A binder for this site on the Roadblock/LAMTOR2 domain-containing protein from Agaricomycetes faces a mixed chemical surface. Hydrophobic side chains from a helix and neighboring strands lie among polar and charged groups, and covering the former risks stripping water from the latter. All complexes here are models, and the binding outcomes are predicted from them rather than measured.

The target sequence is: MSPELEQTLTLLASHRSVLGYILLSRGQPVSIIRHSGVVFDGEQGRKYAHAIARIVESVRVGLEEDDVRFMRIRTRRHEIMISPDERYLLAVLHDPTAT

The starting binder, a helical miniprotein of 94 residues, is: SRRRRKKRARARRVLSLIRRIIDRGDPESEYFSLLVLIAYFLLRSALAGGDYELVIEEGKKLKRLLREAKEKGFPVKQEDYVQLLIEEAELRAQ

Predicted structure:
Amino acid sequence: MSPELEQTLTLLASHRSVLGYILLSRGQPVSIIRHSGVVFDGEQGRKYAHAIARIVESVRVGLEEDDVRFMRIRTRRHEIMISPDERYLLAVLHDPTAT
Amino acid sequence: SRRRRKKRARARRVLSLIRRIIDRGDPESEYFSLLVLIAYFLLRSALAGGDYELVIEEGKKLKRLLREAKEKGFPVKQEDYVQLLIEEAELRAQ
């Protein structure tokens, strides 16, 4: 992983609203390249990885093969921002009320 | 405030990393779009936090960077999204 990407992910993880991030390599199955935050540790992180990949695929199929570029999913307590790319998928879990 | 200064410094750091990648001139850099996504997230977070001047200033810088990257053959996908952030911040700042 390049020094620039590592520095940028460190800056992202240091943001006070960010509970964690997960960076995935898009494949079958998806694999976790990097993560931050206890929410994405261990088995929970693997479950999130599969769930996020499934969500992105379901939207792609439902929109007749349109490429999803950005998704924002707001739950009662948190927000997950998902940004798929051709090779990667970045998901950021953050508290939208922490300003 | 100190928190606002930290937000601005973080955004400027990410933009400088993007600048460095563009100046290196390798449009097949596999992480270019990830850095842009992180910059976009930071600006979107600043918008939600009411830091409209920050979004406008750094957003315009990011937009210029994306235009330069496009001229050099980088895969630029986010110009419209960055423009929308700038416009929203300008509207809310009124």
């Amino acid at each position: 992983m390049s020094p620039e990407l590592e520095q940028t992910l460190t800056l992202l993880a240091s943001h006070r609203s960010v509970l964690g991030y997960i960076l995935l390599s898009r494949g079958q199955p998806v694999s976790i390249i990097r993560h931050s935050g206890v929410v994405f540790d261990g088995e929970q992180g693997r479950k999130y990885a599969h769930a996020i990949a499934r969500i992105v695929e379901s939207v792609r199929v439902g929109l007749e093969e349109d490429d999803v570029r950005f998704m924002r999913i707001r739950t009662r307590r948190h927000e997950i921002m998902i940004s798929p790319d051709e090779r990667y998928l970045l998901a950021v879990l953050h508290d939208p009320t922490a300003t | 405030s100190r928190r606002r200064r930290k937000k601005r410094a973080r955004a400027r750091r990410v933009l400088s990393l993007i600048r460095r990648i563009i100046d290196r001139g390798d449009p097949e850099s596999e992480y270019f779009s990830l850095l842009v996504l992180i910059a976009y997230f930071l600006l979107r977070s600043a918008l939600a936090g009411g830091d409209y001047e920050l979004v406008i200033e750094e957003g315009k810088k990011l937009k210029r960077l994306l235009r330069e990257a496009k001229e050099k053959g980088f895969p630029v996908k986010q110009e419209d999204y960055v423009q929308l952030l700038i416009e929203e911040a300008e509207l809310r700042a009124q």

Mutations are always in the binder, and target residues are marked as such.

With Arg20 to Tyr, Arg24 to Asn and Ile38 to Tyr, predicted affinity falls. Both arginines, on helix 1, originally form salt bridges with target Glu4, while Ile38 on helix 2 rests against target Thr8, Leu12 and Leu90. The variant cannot be placed reliably, so lost charge pairing and crowding are only possible explanations. The starting design stays.

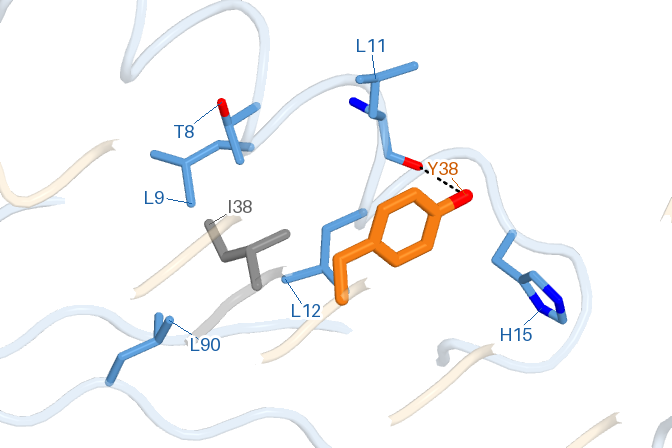
Ile38 to Tyr, with the old side chain gray, the new one orange and target residues, including Thr8, Leu12 and Leu90, blue. In every panel, a dashed line is a polar contact in that particular model; the discussion ignores those that don't recur across predictions.

Engagement by the variant with Arg20 to Asn and Tyr40 to Met is predicted to stay about the same. Asn20 gives up the bridge to target Glu4, and the binder shifts, so that position 40 leaves target Phe70 and grazes target Thr8. Neither original contact seems indispensable, but the mutations are not kept.

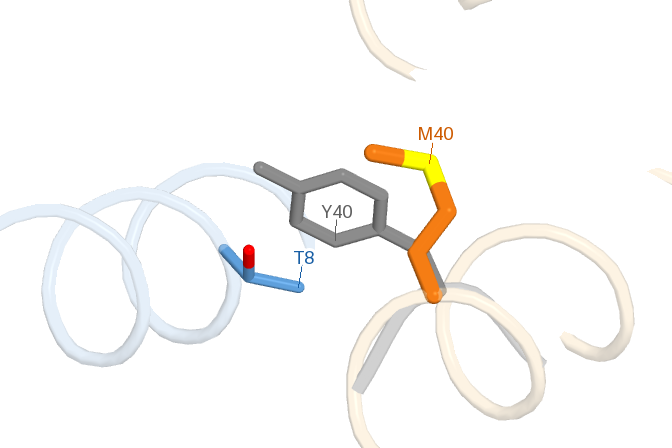
Tyr40 to Met near target Thr8, with the old binder overlaid on the new pose.

It would seem that Phe41 to Tyr with Lys77 to Ile leaves modeled affinity lower. Phe41, on helix 2, sits among target Leu12, Val18, Met81, Val92 and His94. Lys77, in a loop, contacts target Arg69 and pairs with target Asp85, a charge pairing isoleucine cannot offer. Without a dependable model, neither mutation can be singled out, and both are dropped.

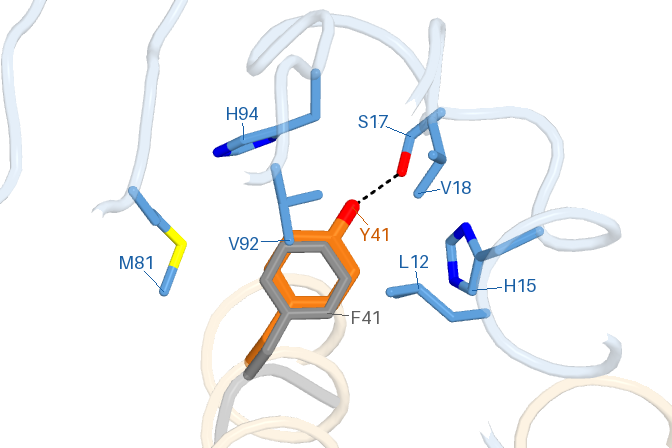
Phe41 to Tyr among target Leu12, Val18, Met81, Val92 and His94.

The next mutant carries Leu17 to Gly, Arg24 to Met and Tyr40 to Phe; predicted binding is greatly diminished. Leu17 normally lies along target Glu4, Gln7 and Thr8. No clear arrangement emerges, but glycine removes that side chain and may loosen helix 1, while Met24 has no charge for target Glu4. The start remains the best design so far.

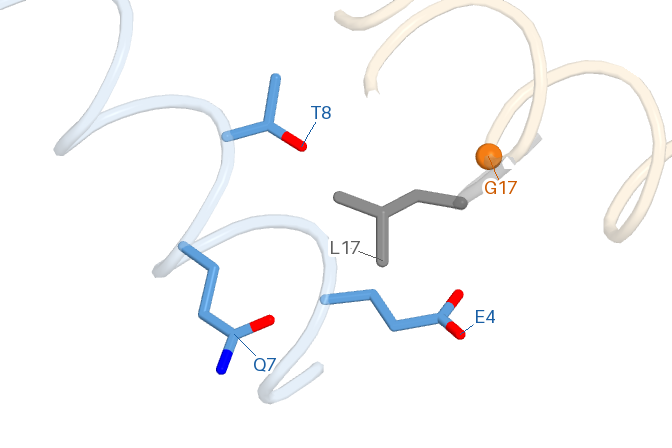
Leu17 to Gly beside target Glu4, Gln7 and Thr8.

Given Arg3 to Glu, Arg10 to Leu and Tyr81 to Phe, affinity is expected to increase. Arg3 holds a positive charge near target Arg16, whereas Glu3 hydrogen bonds to that residue's backbone. Leu10 gives up the arginine's hydrogen bonds and nestles against target Leu11, Leu12 and His15, and the ring at 81 moves from target Arg69 to Phe70. Less repulsion and better hydrophobic cover plausibly share the credit. All three mutations carry forward.

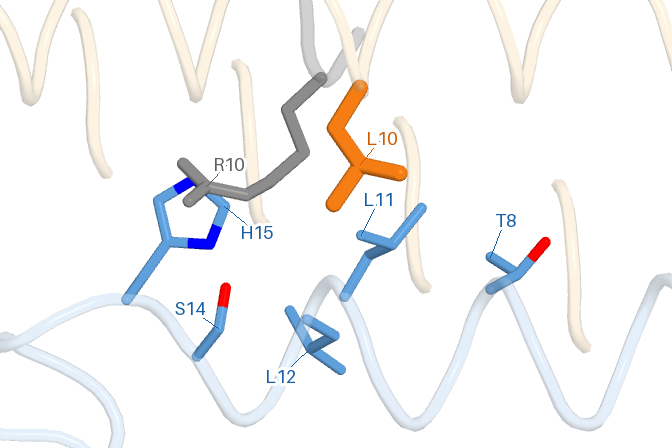
Arg10 to Leu beside target Leu11, Leu12, Ser14 and His15.

Engagement after Glu3 to Asp, Glu30 to Gln and Leu42 to Met is predicted to wane sharply. Glu30 pairs with target Arg87 and hydrogen bonds to target Tyr88, Glu3 reaches target Arg16, and Leu42 only brushes target Leu12. The variant has no trustworthy placement, leaving the cause unresolved, and it is set aside.

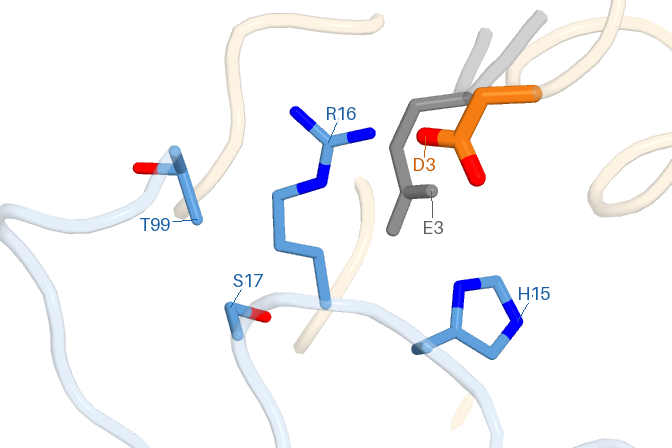
Glu3 to Asp near target His15, Arg16 and Ser17.

Lys6 to Asp with Phe41 to Ser appears to leave computed affinity far lower. In the best design so far, Lys6 hydrogen bonds to the backbone of target Ser14, and Phe41 covers the patch around target Met81 and Val92. The new complex is uncertain, but aspartate cannot donate that bond and serine probably leaves the patch bare. Neither is kept.

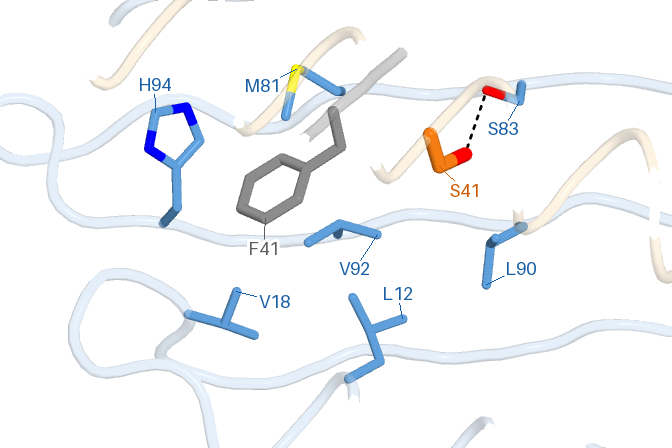
Phe41 to Ser facing target Leu12, Val18, Met81 and Val92.

Mutate Lys7 to Phe and Arg44 to Val, and predicted binding is diminished. Phe7 touches target His15 as the lysine does. Arg44, although close to the positive target Arg72, forms a salt bridge with target Glu79 that valine cannot. Losing this, along with the bond from Lys6 to target Ser14, may outweigh any relief from repulsion. The pair is discarded.

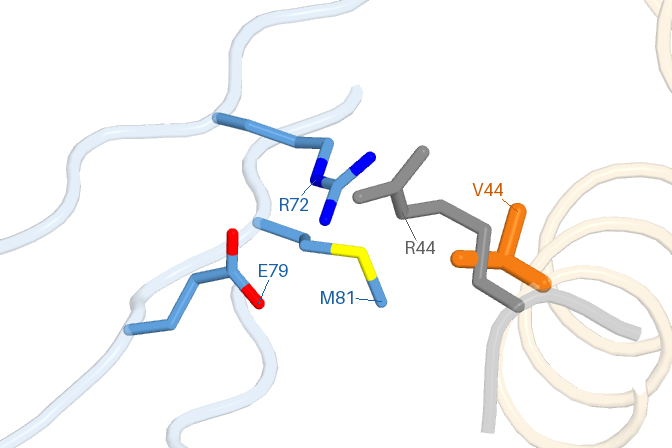
Arg44 to Val near target Arg72, Glu79 and Met81.

With Tyr31 to Glu and Leu34 to Ile, affinity is expected to rise greatly. Glu31 keeps a hydrogen bond to the backbone of target Ser2 and adds one to its side chain, near the start of a helix, where negative charge is generally welcome. Ile34 retains target Leu23 and exchanges target Leu90 for Leu5 and Tyr88. Elsewhere, Arg13 gains hydrogen bonds to target Glu4 and Thr8, while Glu30 loses its salt bridge. Either mutation could drive the gain, and both join the best design so far.

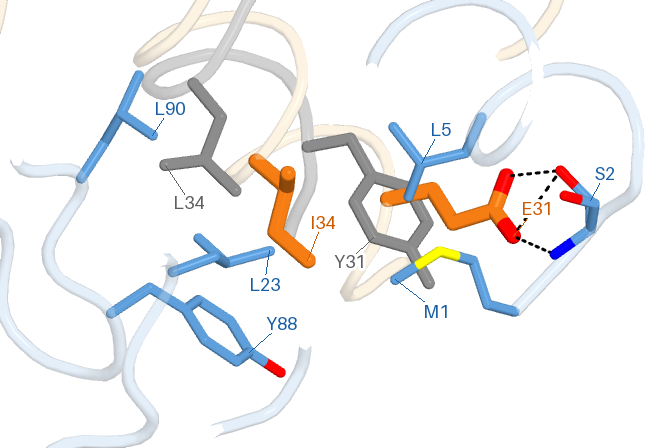
Tyr31 to Glu and Leu34 to Ile with target Ser2, Leu5, Leu23 and Tyr88.

Engagement by the variant with Ile38 to Tyr, Lys77 to Tyr and Gln78 to Arg drops steeply in the prediction. Before this step, Ile38 fits against target Thr8 and Leu9, Lys77 pairs with target Glu86, and Gln78 hardly reaches target Asp85. A bulky ring at 38 and a lost charge at 77 could both hurt, though no reliable structure confirms it. None carries forward.

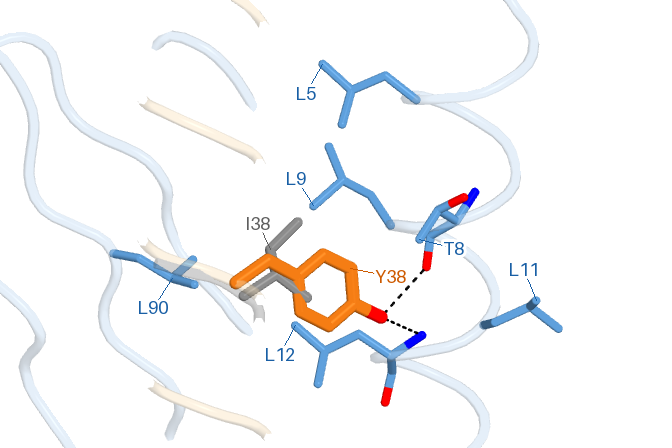
Ile38 to Tyr beside target Thr8, Leu9, Leu12 and Leu90.

It would seem that Glu3 to Asp with Pro75 to Thr leaves predicted affinity about where it was. The shorter acid still hydrogen bonds to target Arg16 and Ser17, and position 75 goes from marginal contact to nothing steady. This suggests that Asp3 alone does not explain the earlier loss with Gln30 and Met42. Glu3 and Pro75 stay.

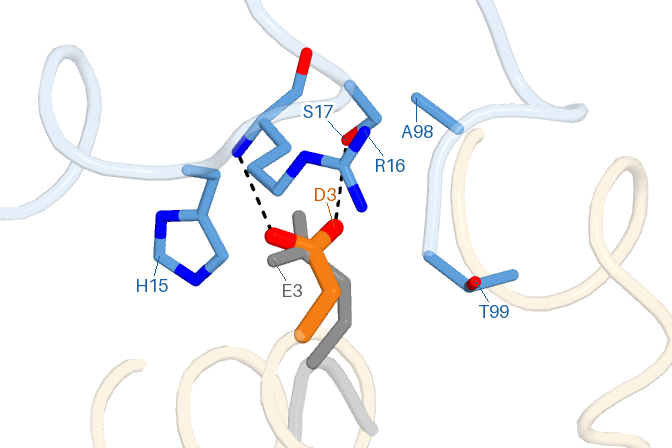
Glu3 to Asp with target His15, Arg16, Ser17 and Thr99.

Another mutant combines Ile34 to Gln, Ile38 to Phe and Ser45 to Leu; modeled binding is much diminished. Polar Gln34 loses target Leu5, Phe38 trades target Thr8 for Leu12, and Leu45 meets target Met81 instead of hydrogen bonding to target His94. Lys6 and Lys7 also lose hydrogen bonds, so the damage may be spread out. The variant is dropped.

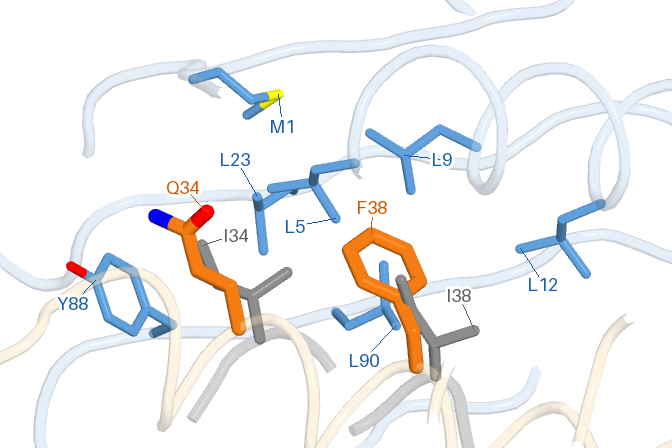
Ile38 to Phe and Ile34 to Gln among target Leu5, Leu9, Leu12, Leu23 and Tyr88.

Given Arg13 to His, Ile38 to Phe and Leu42 to Phe, affinity is expected to fall a long way. Histidine may be too short for the bonds Arg13 makes to target Glu4, Gln7 and Thr8, and the new phenyl rings may crowd the same target helix. The modeling settles on no convincing complex, and the best design so far stands.

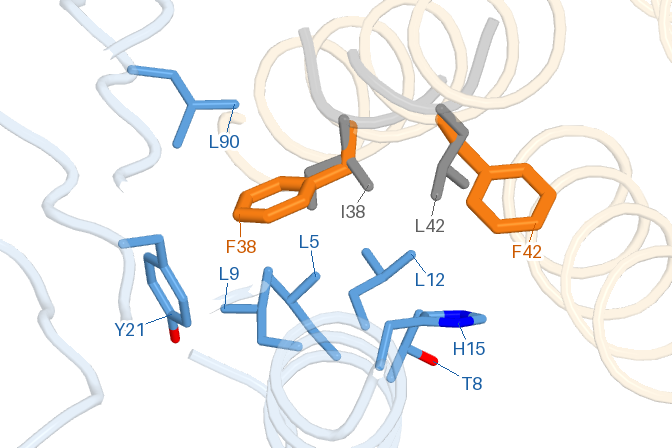
Ile38 to Phe and Leu42 to Phe near target Thr8, Leu9, Leu12 and His15.

Engagement after Glu3 to Leu and Lys77 to Gly is predicted to weaken severely. Leu3 loses the acid's hold on target His15, Arg16 and Ser17, and Gly77 forfeits the salt bridge to target Glu86. Hydrogen bonds from Lys6 and Lys7 vanish too, suggesting that separate edges of the interface loosen together. Neither mutation is retained.

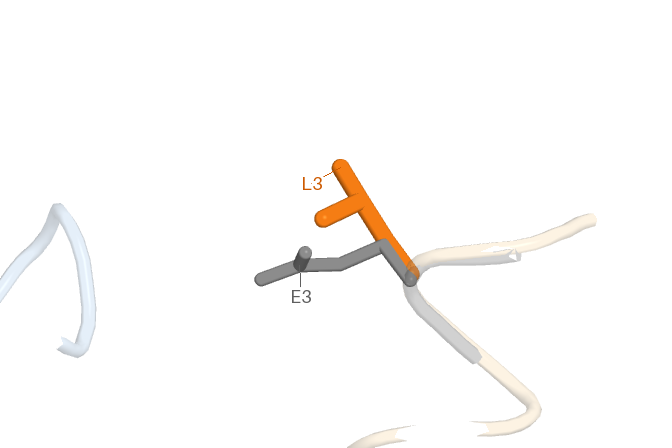
Glu3 to Leu, with the old binder overlaid on the new pose and no target residue close enough to draw.

Tyr40 to Val with Phe41 to Tyr appears to leave computed affinity higher. Val40 only skims target Phe70, where the tyrosine had rested. Tyr41 keeps most of the phenylalanine's neighbors and hydrogen bonds to target His94, which Ser45 releases. Leu37 gains a backbone hydrogen bond to target Ser83, and Asp80 pairs with target Arg69. The earlier loss with Tyr41 may therefore reflect Ile77 or different surroundings, such as the larger residue at 40. Both mutations are kept.

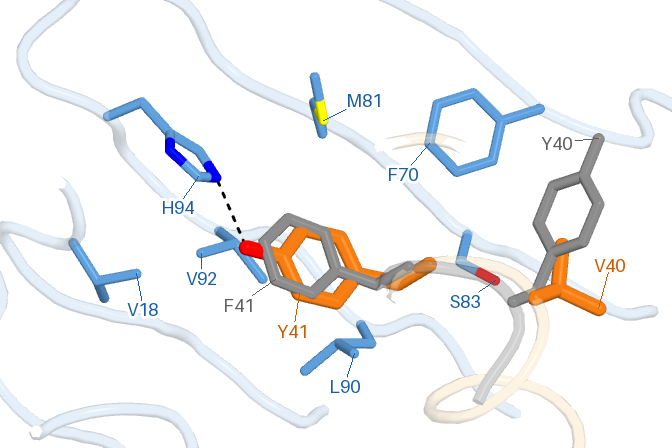
Phe41 to Tyr and Tyr40 to Val with target Phe70, Met81, Val92 and His94.

Mutate Glu31 to Asp and Lys77 to Arg, and predicted binding is roughly preserved. Asp31 maintains the hydrogen bonds to target Ser2. Arg77 keeps the bridge to target Glu86 and adds target Asp67, but lies near the positive target Arg69, which may offset the benefit. These mutations are not adopted.

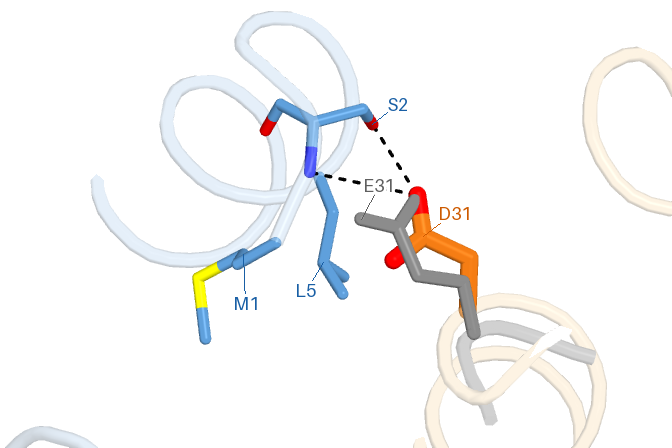
Glu31 to Asp beside target Met1, Ser2 and Leu5.

The best design overall carries Glu3, Leu10, Glu31, Ile34, Val40, Tyr41 and Phe81, and is predicted to bind far better than the start, with a confidently modeled interface. Its sequence is: SRERRKKRALARRVLSLIRRIIDRGDPESEEFSILVLIAVYLLRSALAGGDYELVIEEGKKLKRLLREAKEKGFPVKQEDFVQLLIEEAELRAQ

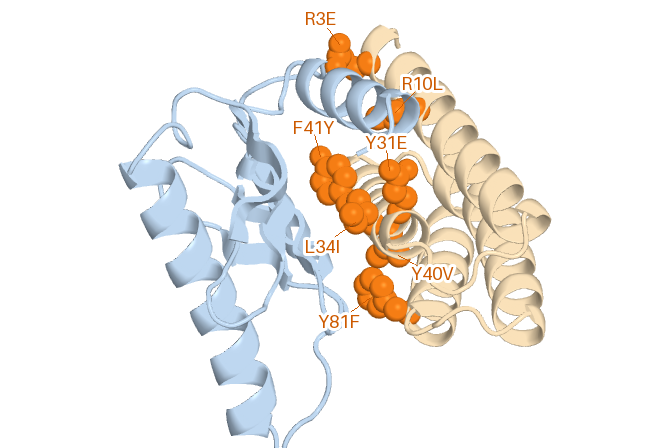
The whole final complex, with the target pale blue, the binder pale orange and side chains that differ from the start as orange spheres.

The predictions favor a hydrophobic center: Leu10, Ile34 and Ile38 against the target helix, Leu37 against its strands, and an aromatic ring at 41 near target Met81 and His94. Around it they favor acids at 3 and 31, facing target Arg16 and Ser2, long hydrogen bond donors at 6 and 13, and positive side chains at 44 and 77. They disfavor designs with rings at 38, glutamine at 34, serine at 41, glycine at 17 or leucine at 3. Because every step combines mutations, each single-position preference remains an inference.